The target is a transposase from Euryarchaeota.

Target sequence: MKTLPMKRDQSGQKVTVACADKEVSVYSHCAYCKHCEGVQIRKRVISTPQKEKISGISKGTSEDDDLLNSQMMFNTLIRDGDSIVCSDDENQGYTSMYSY

Starting minibinder: SQQMFFIAFILGEIFEDDPSAKIEAIRIVVELAKRGLERSLFRAASLMMMGRYDAADRELERAIRRHPGERRALRELQRYFREARRRREAAHN

Predicted complex (target, then binder):
Amino acid sequence: MKTLPMKRDQSGQKVTVACADKEVSVYSHCAYCKHCEGVQIRKRVISTPQKEKISGISKGTSEDDDLLNSQMMFNTLIRDGDSIVCSDDENQGYTSMYSY
Amino acid sequence: SQQMFFIAFILGEIFEDDPSAKIEAIRIVVELAKRGLERSLFRAASLMMMGRYDAADRELERAIRRHPGERRALRELQRYFREARRRREAAHN
Repeated sequence: MKTLPMKRDQSGQKVTVACADKEVSVYSHCAYCKHCEGVQIRKRVISTPQKEKISGISKGTSEDDDLLNSQMMFNTLIRDGDSIVCSDDENQGYTSMYSY
Repeated sequence: SQQMFFIAFILGEIFEDDPSAKIEAIRIVVELAKRGLERSLFRAASLMMMGRYDAADRELERAIRRHPGERRALRELQRYFREARRRREAAHN
């Protein structure tokens, strides 16, 4: 388990972390990655909300709404976040939590 | 106060392998976001990242019904999402 510091551009809109030797956007990578365990804000770690919603997958509309709401909640956490808590100790890189 | 930049980064990933589609899809999304469709656009783009392609397509169909004046732009975006779906499904084979 490791902590990836967030880098922000001057506008604060682009938020990146160093993932497996490349700089990646949190909003397009960590937000959908199975290795994303949480967001560190100050001294607190908030568990990745969309990951907590994933269980026994079916393609129902209400399940999609729950996942989409939790994806947005994650993006809101990133606005105040300091670091990503990541389980990719072996530097395998991005792996979608939604693939299979 | 707009969520446009989340959507732009998501589109960048969806169309990483097709720069011309990326540019056009982002341009369409910028214009649609100005017209109040940000929520529908985020939902559709996020569903694409989730591999829930039928749900993403249905989200755009719902957006067309709610915003008939934007039908042409939404259909064009839908075409780009369907092209990206084909590439993403082929990558699983």

All structures and binding changes described here are computed predictions, not experimental observations.

## Design 1: positions 5, 6 and 43

Together, the swaps F5P, F6Y and R43N are predicted to strengthen binding, and this design becomes the parent. In the binder's first helix, Tyr6 keeps phenylalanine's contacts with target Tyr27, Met72 and Asn75 and adds a hydrogen bond to Arg79. Pro5 still touches target Gln13 but leaves Tyr27.

In the third helix, Asn43 stays against target Leu68 without the old salt bridge to Asp65, while binder Arg39 gains a hydrogen bond to target Asn69. The new bonds may outweigh the losses, but no single swap can be credited.

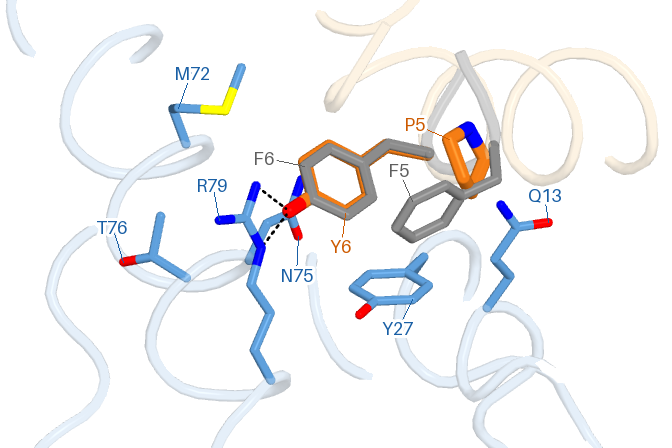
F6Y and F5P near target Gln13, Tyr27, Met72 and Arg79, with old side chains gray, new ones orange and target residues blue. Here and below, any dashes link polar atoms that lie close in one sampled model; the text follows the consensus of the predictions, so the two can differ.

## Design 2: positions 2, 50 and 92

Q2I, M50Q and H92L bring a large predicted loss, so the parent stays. Met50, in the third helix, lies against target Leu67, Gln71 and Tyr98, whereas glutamine reaches only Tyr98. A polar amide probably suits this largely hydrophobic patch poorly. Elsewhere, binder Ile2 picks up target Met72, and Leu92 retains little of histidine's contact with target Tyr100.

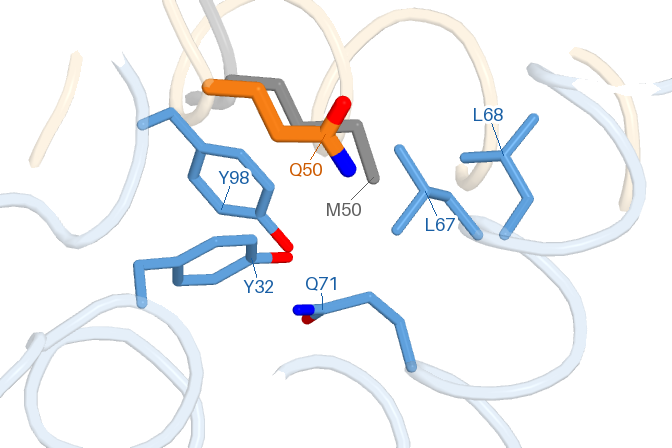
M50Q beside target Leu67, Gln71 and Tyr98.

## Design 3: positions 6, 43 and 92

With Y6V, N43F and H92V, predicted binding is essentially unchanged, and the swaps are not kept. Val6 touches target Tyr27 but no longer Met72, Asn75 or Arg79, and Val92 leaves target Tyr100. Phe43 meets target Leu68 as asparagine does, and binder Ser46 settles against target Tyr32. The contacts do not readily explain why the losses cost so little.

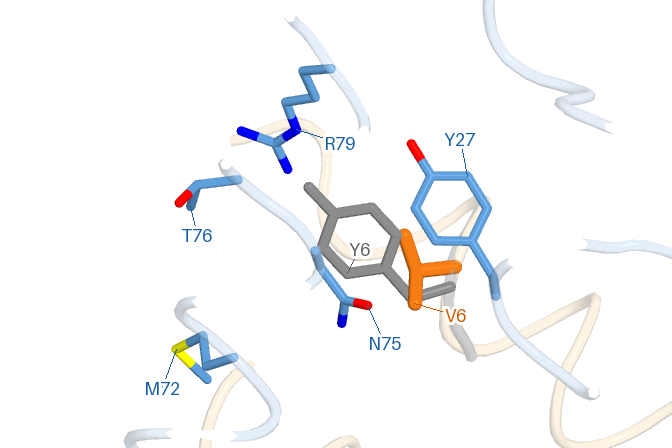
Y6V with target Tyr27, Met72, Asn75 and Arg79.

## Design 4: position 9

F9E alone gives a predicted gain and is carried into the new parent. In the first helix, Phe9 rests on target Lys14, Ser25 and Tyr27. Glutamate gives up the lysine contact, keeps the other two and forms a hydrogen bond with the serine. This fairly polar part of the target seems to prefer a hydrogen-bonding partner to a hydrophobic ring.

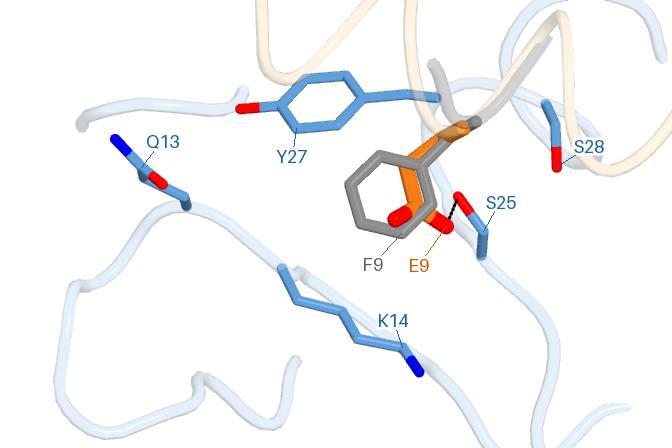
F9E next to target Lys14, Ser25 and Tyr27.

## Design 5: positions 2, 13 and 46

Combining Q2S, E13N and S46Q is predicted to weaken binding greatly, and the parent stands. Asn13 bonds to the backbone of target Ser28, replacing glutamate's hydrogen bond to His29. Gln46 touches target Leu68 instead of bonding to Tyr32, and Ser2 has no lasting contact. Binder Gln3 and Tyr6 also slip off target Met72, suggesting that the original hydrogen bonds help seat the helices.

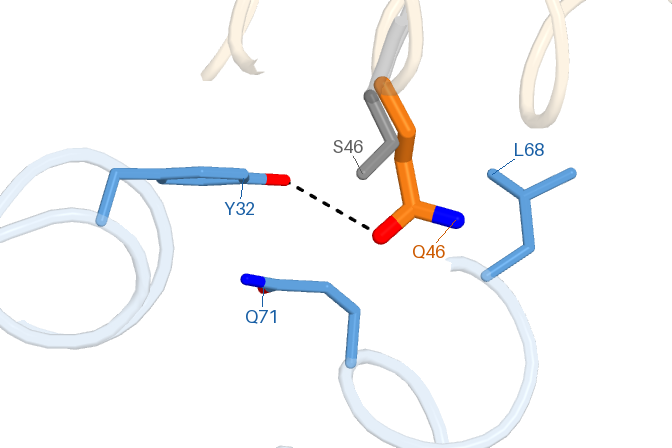
S46Q among target Tyr32, Leu68 and Gln71.

## Design 6: positions 46, 50 and 52

S46V, M50Q and R52H produce a large predicted loss and are dropped. The binder cannot be placed reliably, so only the old contacts offer clues. Valine lacks the hydroxyl that bonds to target Tyr32, glutamine makes a hydrophobic contact more polar, and a mostly neutral histidine is unlikely to replace the salt bridge from binder loop residue Arg52 to target Asp64.

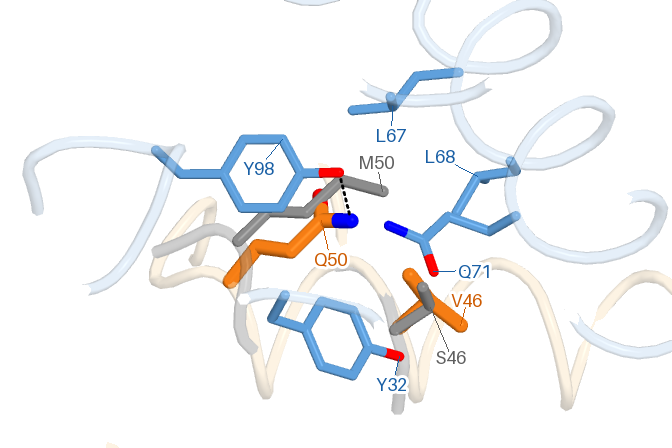
M50Q and S46V with target Tyr32, Leu67, Leu68 and Tyr98.

## Design 7: positions 2, 42 and 43

Q2Y, F42Y and N43I are predicted to weaken binding, leaving the parent in place. In the third helix, Tyr42 trades contact with target Gln71 for a hydrogen bond to Asn75, and Ile43 adds target Met72. Tyr2 finds no steady partner. Meanwhile, binder Gln3 and Tyr6 lose target Met72, so the third helix may gain its contacts at the expense of the first.

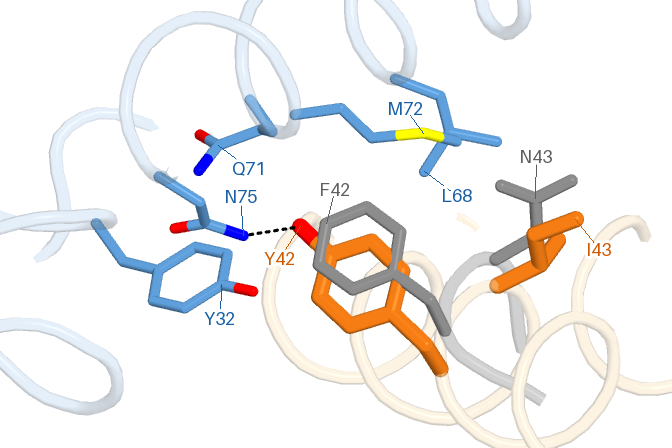
F42Y and N43I facing target Leu68, Gln71, Met72 and Asn75.

## Design 8: position 49

M49Q leaves predicted binding about level and is not adopted. Like methionine, glutamine leans on target Tyr32 from the third helix, and it adds a hydrogen bond to the backbone of target Ser28. Binder Met50 exchanges target Leu68 for Tyr32. The new bond may only repay the cost of taking an amide out of water.

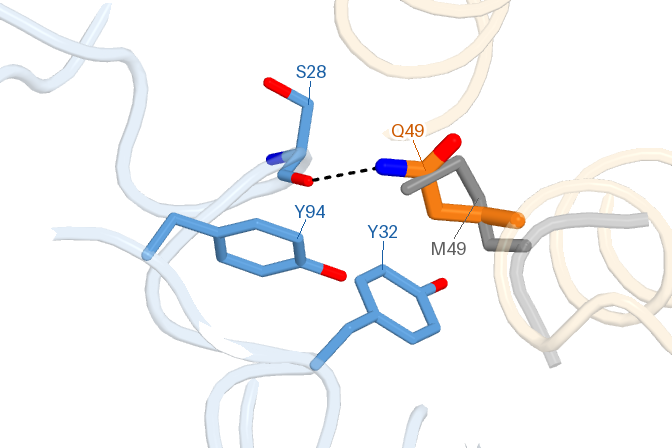
M49Q near target Ser28, Tyr32 and Tyr94.

## Design 9: position 6

The single swap Y6D causes a large predicted loss, so tyrosine stays. In this parent, Tyr6 spans target Tyr27, Met72 and Asn75, while aspartate reaches only Tyr27. Valine has the same short reach in design 3 without a net penalty, albeit alongside other swaps. The likelier problem is therefore a negative charge against a partly hydrophobic surface.

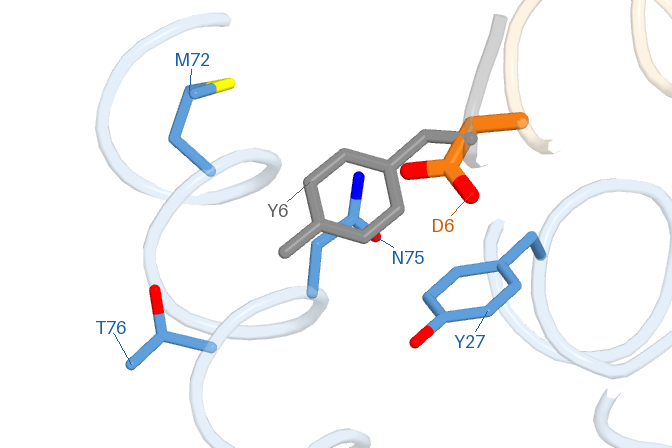
Y6D beside target Tyr27, Met72 and Asn75.

## Design 10: positions 6, 9 and 42

Y6T, E9H and F42S are predicted to weaken binding sharply and are discarded. Thr6 retains only target Tyr27, and His9 preserves the hydrogen bond to target Ser25 but leaves Tyr27. Ser42 loses phenylalanine's hold on target Gln71 and Met72. Taking both aromatic rings away from that methionine plausibly accounts for much of the loss.

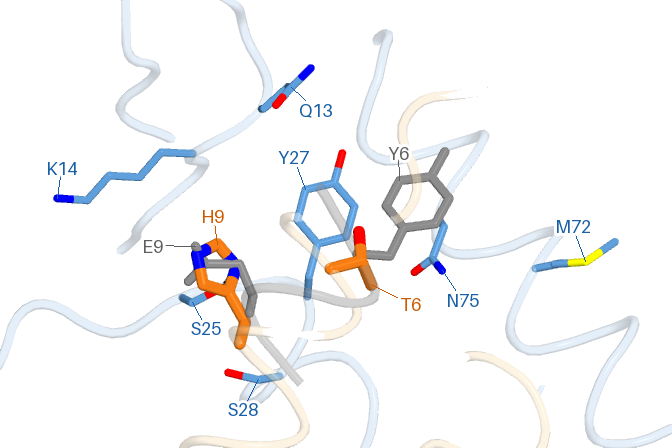
E9H and Y6T with target Ser25, Tyr27, Met72 and Asn75.

## Design 11: positions 9, 13 and 50

For E9D, E13Y and M50E, the predicted loss is large, and the parent is retained. No dependable binding arrangement emerges, so the new contacts are unknown. The swaps alter the hydrogen-bonding partners of target Ser25 and His29 and put a charge where methionine meets target Leu67 and Leu68. Any of these could contribute.

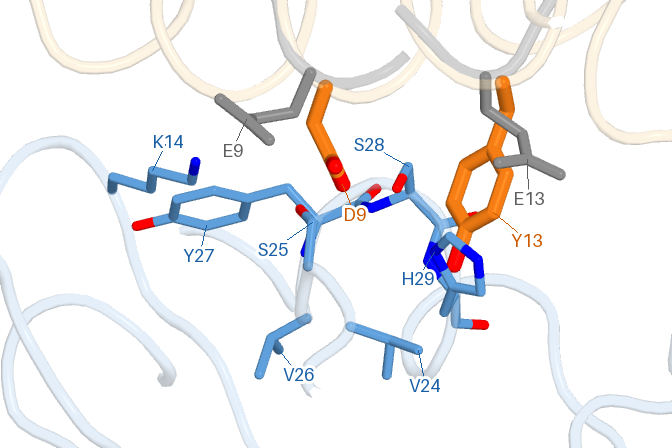
E9D and E13Y laid onto the parent's pose, near target Lys14, Ser25, Ser28 and His29.

## Design 12: positions 13, 46 and 49

E13F, S46Y and M49Y are predicted to weaken binding severely, and none is kept. The binder adopts a different pose. Phe13 touches target Ser28, His29 and Tyr94 without glutamate's hydrogen bond, while binder positions 46 and 49 both lose target Tyr32. Three new rings may be too bulky for the original fit.

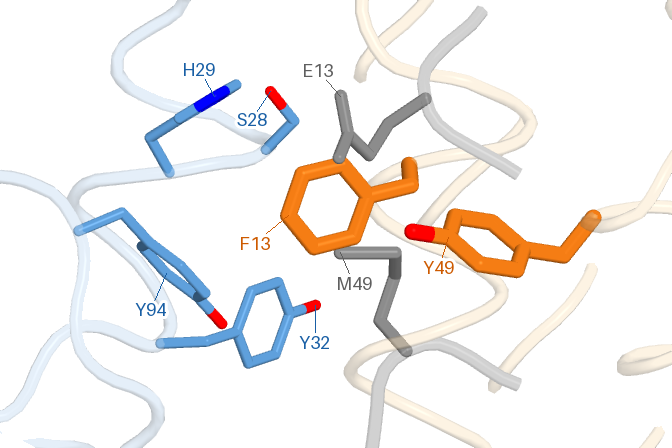
E13F and M49Y with target Ser28, His29, Tyr32 and Tyr94.

## Design 13: positions 9, 10 and 52

E9L, I10L and R52W lead to a large predicted loss, so the parent continues. Trp52 lies against target Ile54, Leu67 and Tyr98, and Leu10 adds target Ser28 to its Tyr32 contact. However, the salt bridge to target Asp64 disappears, as does some packing elsewhere, and Leu9 cannot bond to target Ser25. Extra hydrophobic contact apparently does not replace these polar pairings.

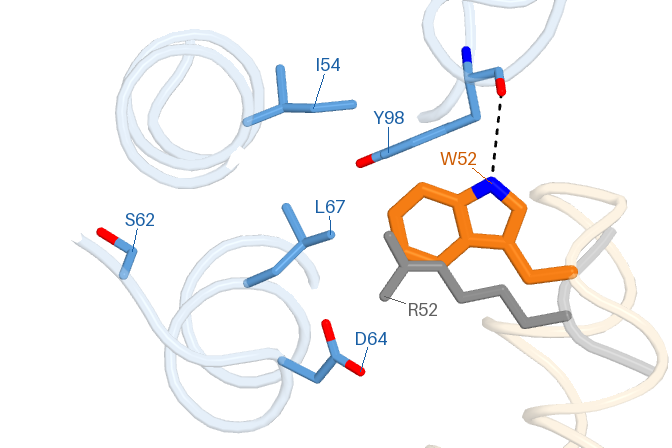
R52W among target Ile54, Asp64, Leu67 and Tyr98.

## Design 14: positions 9, 42 and 52

The swaps E9D, F42L and R52E are predicted to weaken binding greatly and are set aside. Asp9 keeps the bond to target Ser25 and gains a salt bridge to Lys14. But Leu42 loses target Gln71, and Glu52 puts a negative charge beside target Asp64. Turning that attraction into repulsion is a likely cause, though it is not tested alone.

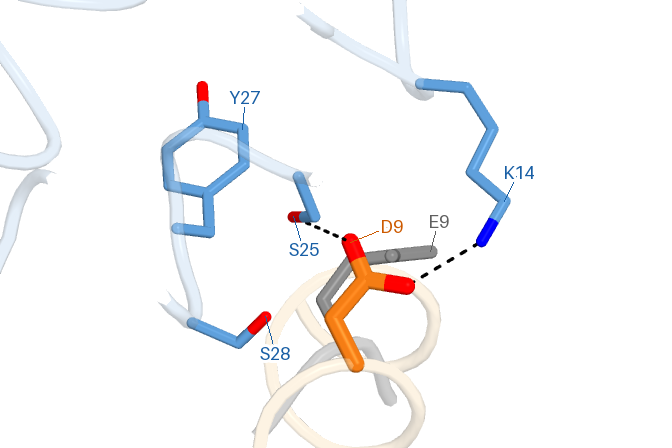
E9D next to target Lys14, Ser25 and Tyr27.

## Design 15: positions 49, 50 and 52

M49L, M50S and R52Y give a steep predicted loss, and the parent is unchanged. The binder's placement is too uncertain to read contacts from. Serine is probably too small to cover methionine's patch around target Leu67 and Tyr98, and tyrosine has no positive charge to offer target Asp64.

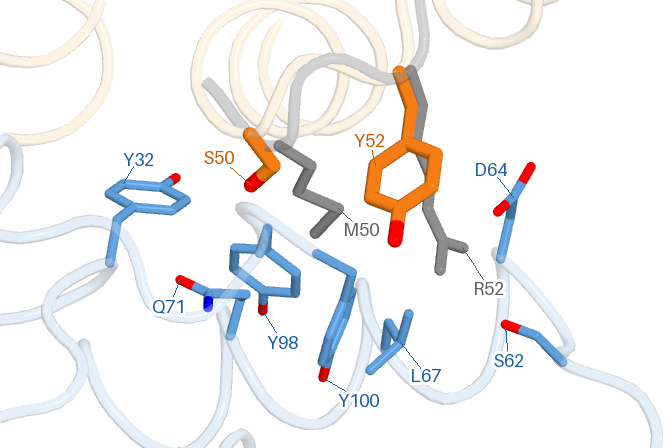
M50S and R52Y laid onto the parent's pose, near target Asp64, Leu67, Gln71 and Tyr98.

## Design 16: position 43

On its own, N43W is predicted to weaken binding, so asparagine remains. Tryptophan keeps the contact with target Leu68, adds one with Asn69 and donates a hydrogen bond to Asp65. These richer contacts do not explain the loss, although fitting so large a ring may carry a cost.

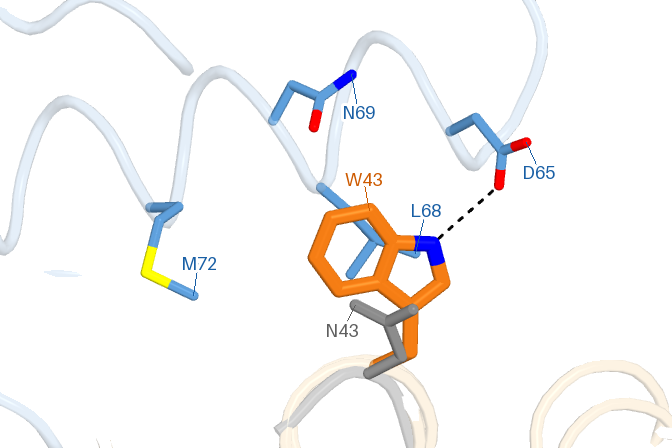
N43W beside target Asp65, Leu68 and Asn69.

## What the target wants

Design 4, carrying F5P, F6Y, F9E and R43N, is the best overall, with a large predicted gain over the start and a confidently modelled interface.

Final sequence: SQQMPYIAEILGEIFEDDPSAKIEAIRIVVELAKRGLERSLFNAASLMMMGRYDAADRELERAIRRHPGERRALRELQRYFREARRRREAAHN

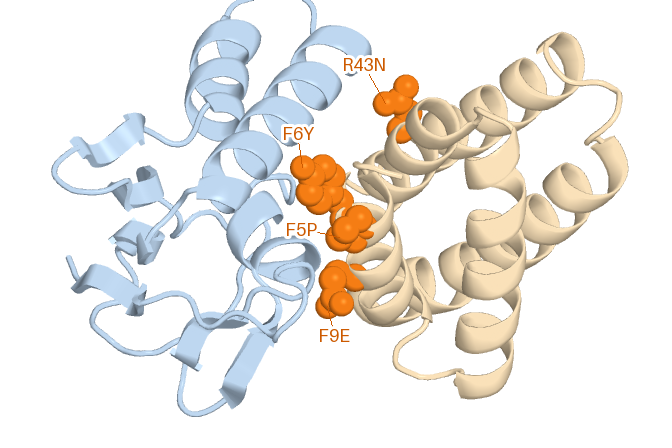
The final complex, with the target pale blue, the binder pale orange and the side chains changed from the start as orange spheres.

The predictions favor a hydrophobic center built from the binder's first and third helices. Aromatic Tyr6 and Phe42 share target Met72, while the long, nonpolar Met50 covers target Leu67, Leu68, Gln71 and Tyr98.

Around this center, they favor matched polar partners: Glu9 for target Ser25, Glu13 for target His29, a small hydroxyl at position 46 for target Tyr32, and a positive Arg52 for target Asp64. Of these four, only Glu9 is supported by a single swap. Binder position 49 accepts either methionine or glutamine.

The predictions argue against a negative charge at binder position 6 and tryptophan at 43. Less directly, they disfavor smaller side chains at 42, bulk at 46, polar residues at 50 and loss of the positive charge at 52, even when the design gains contacts elsewhere.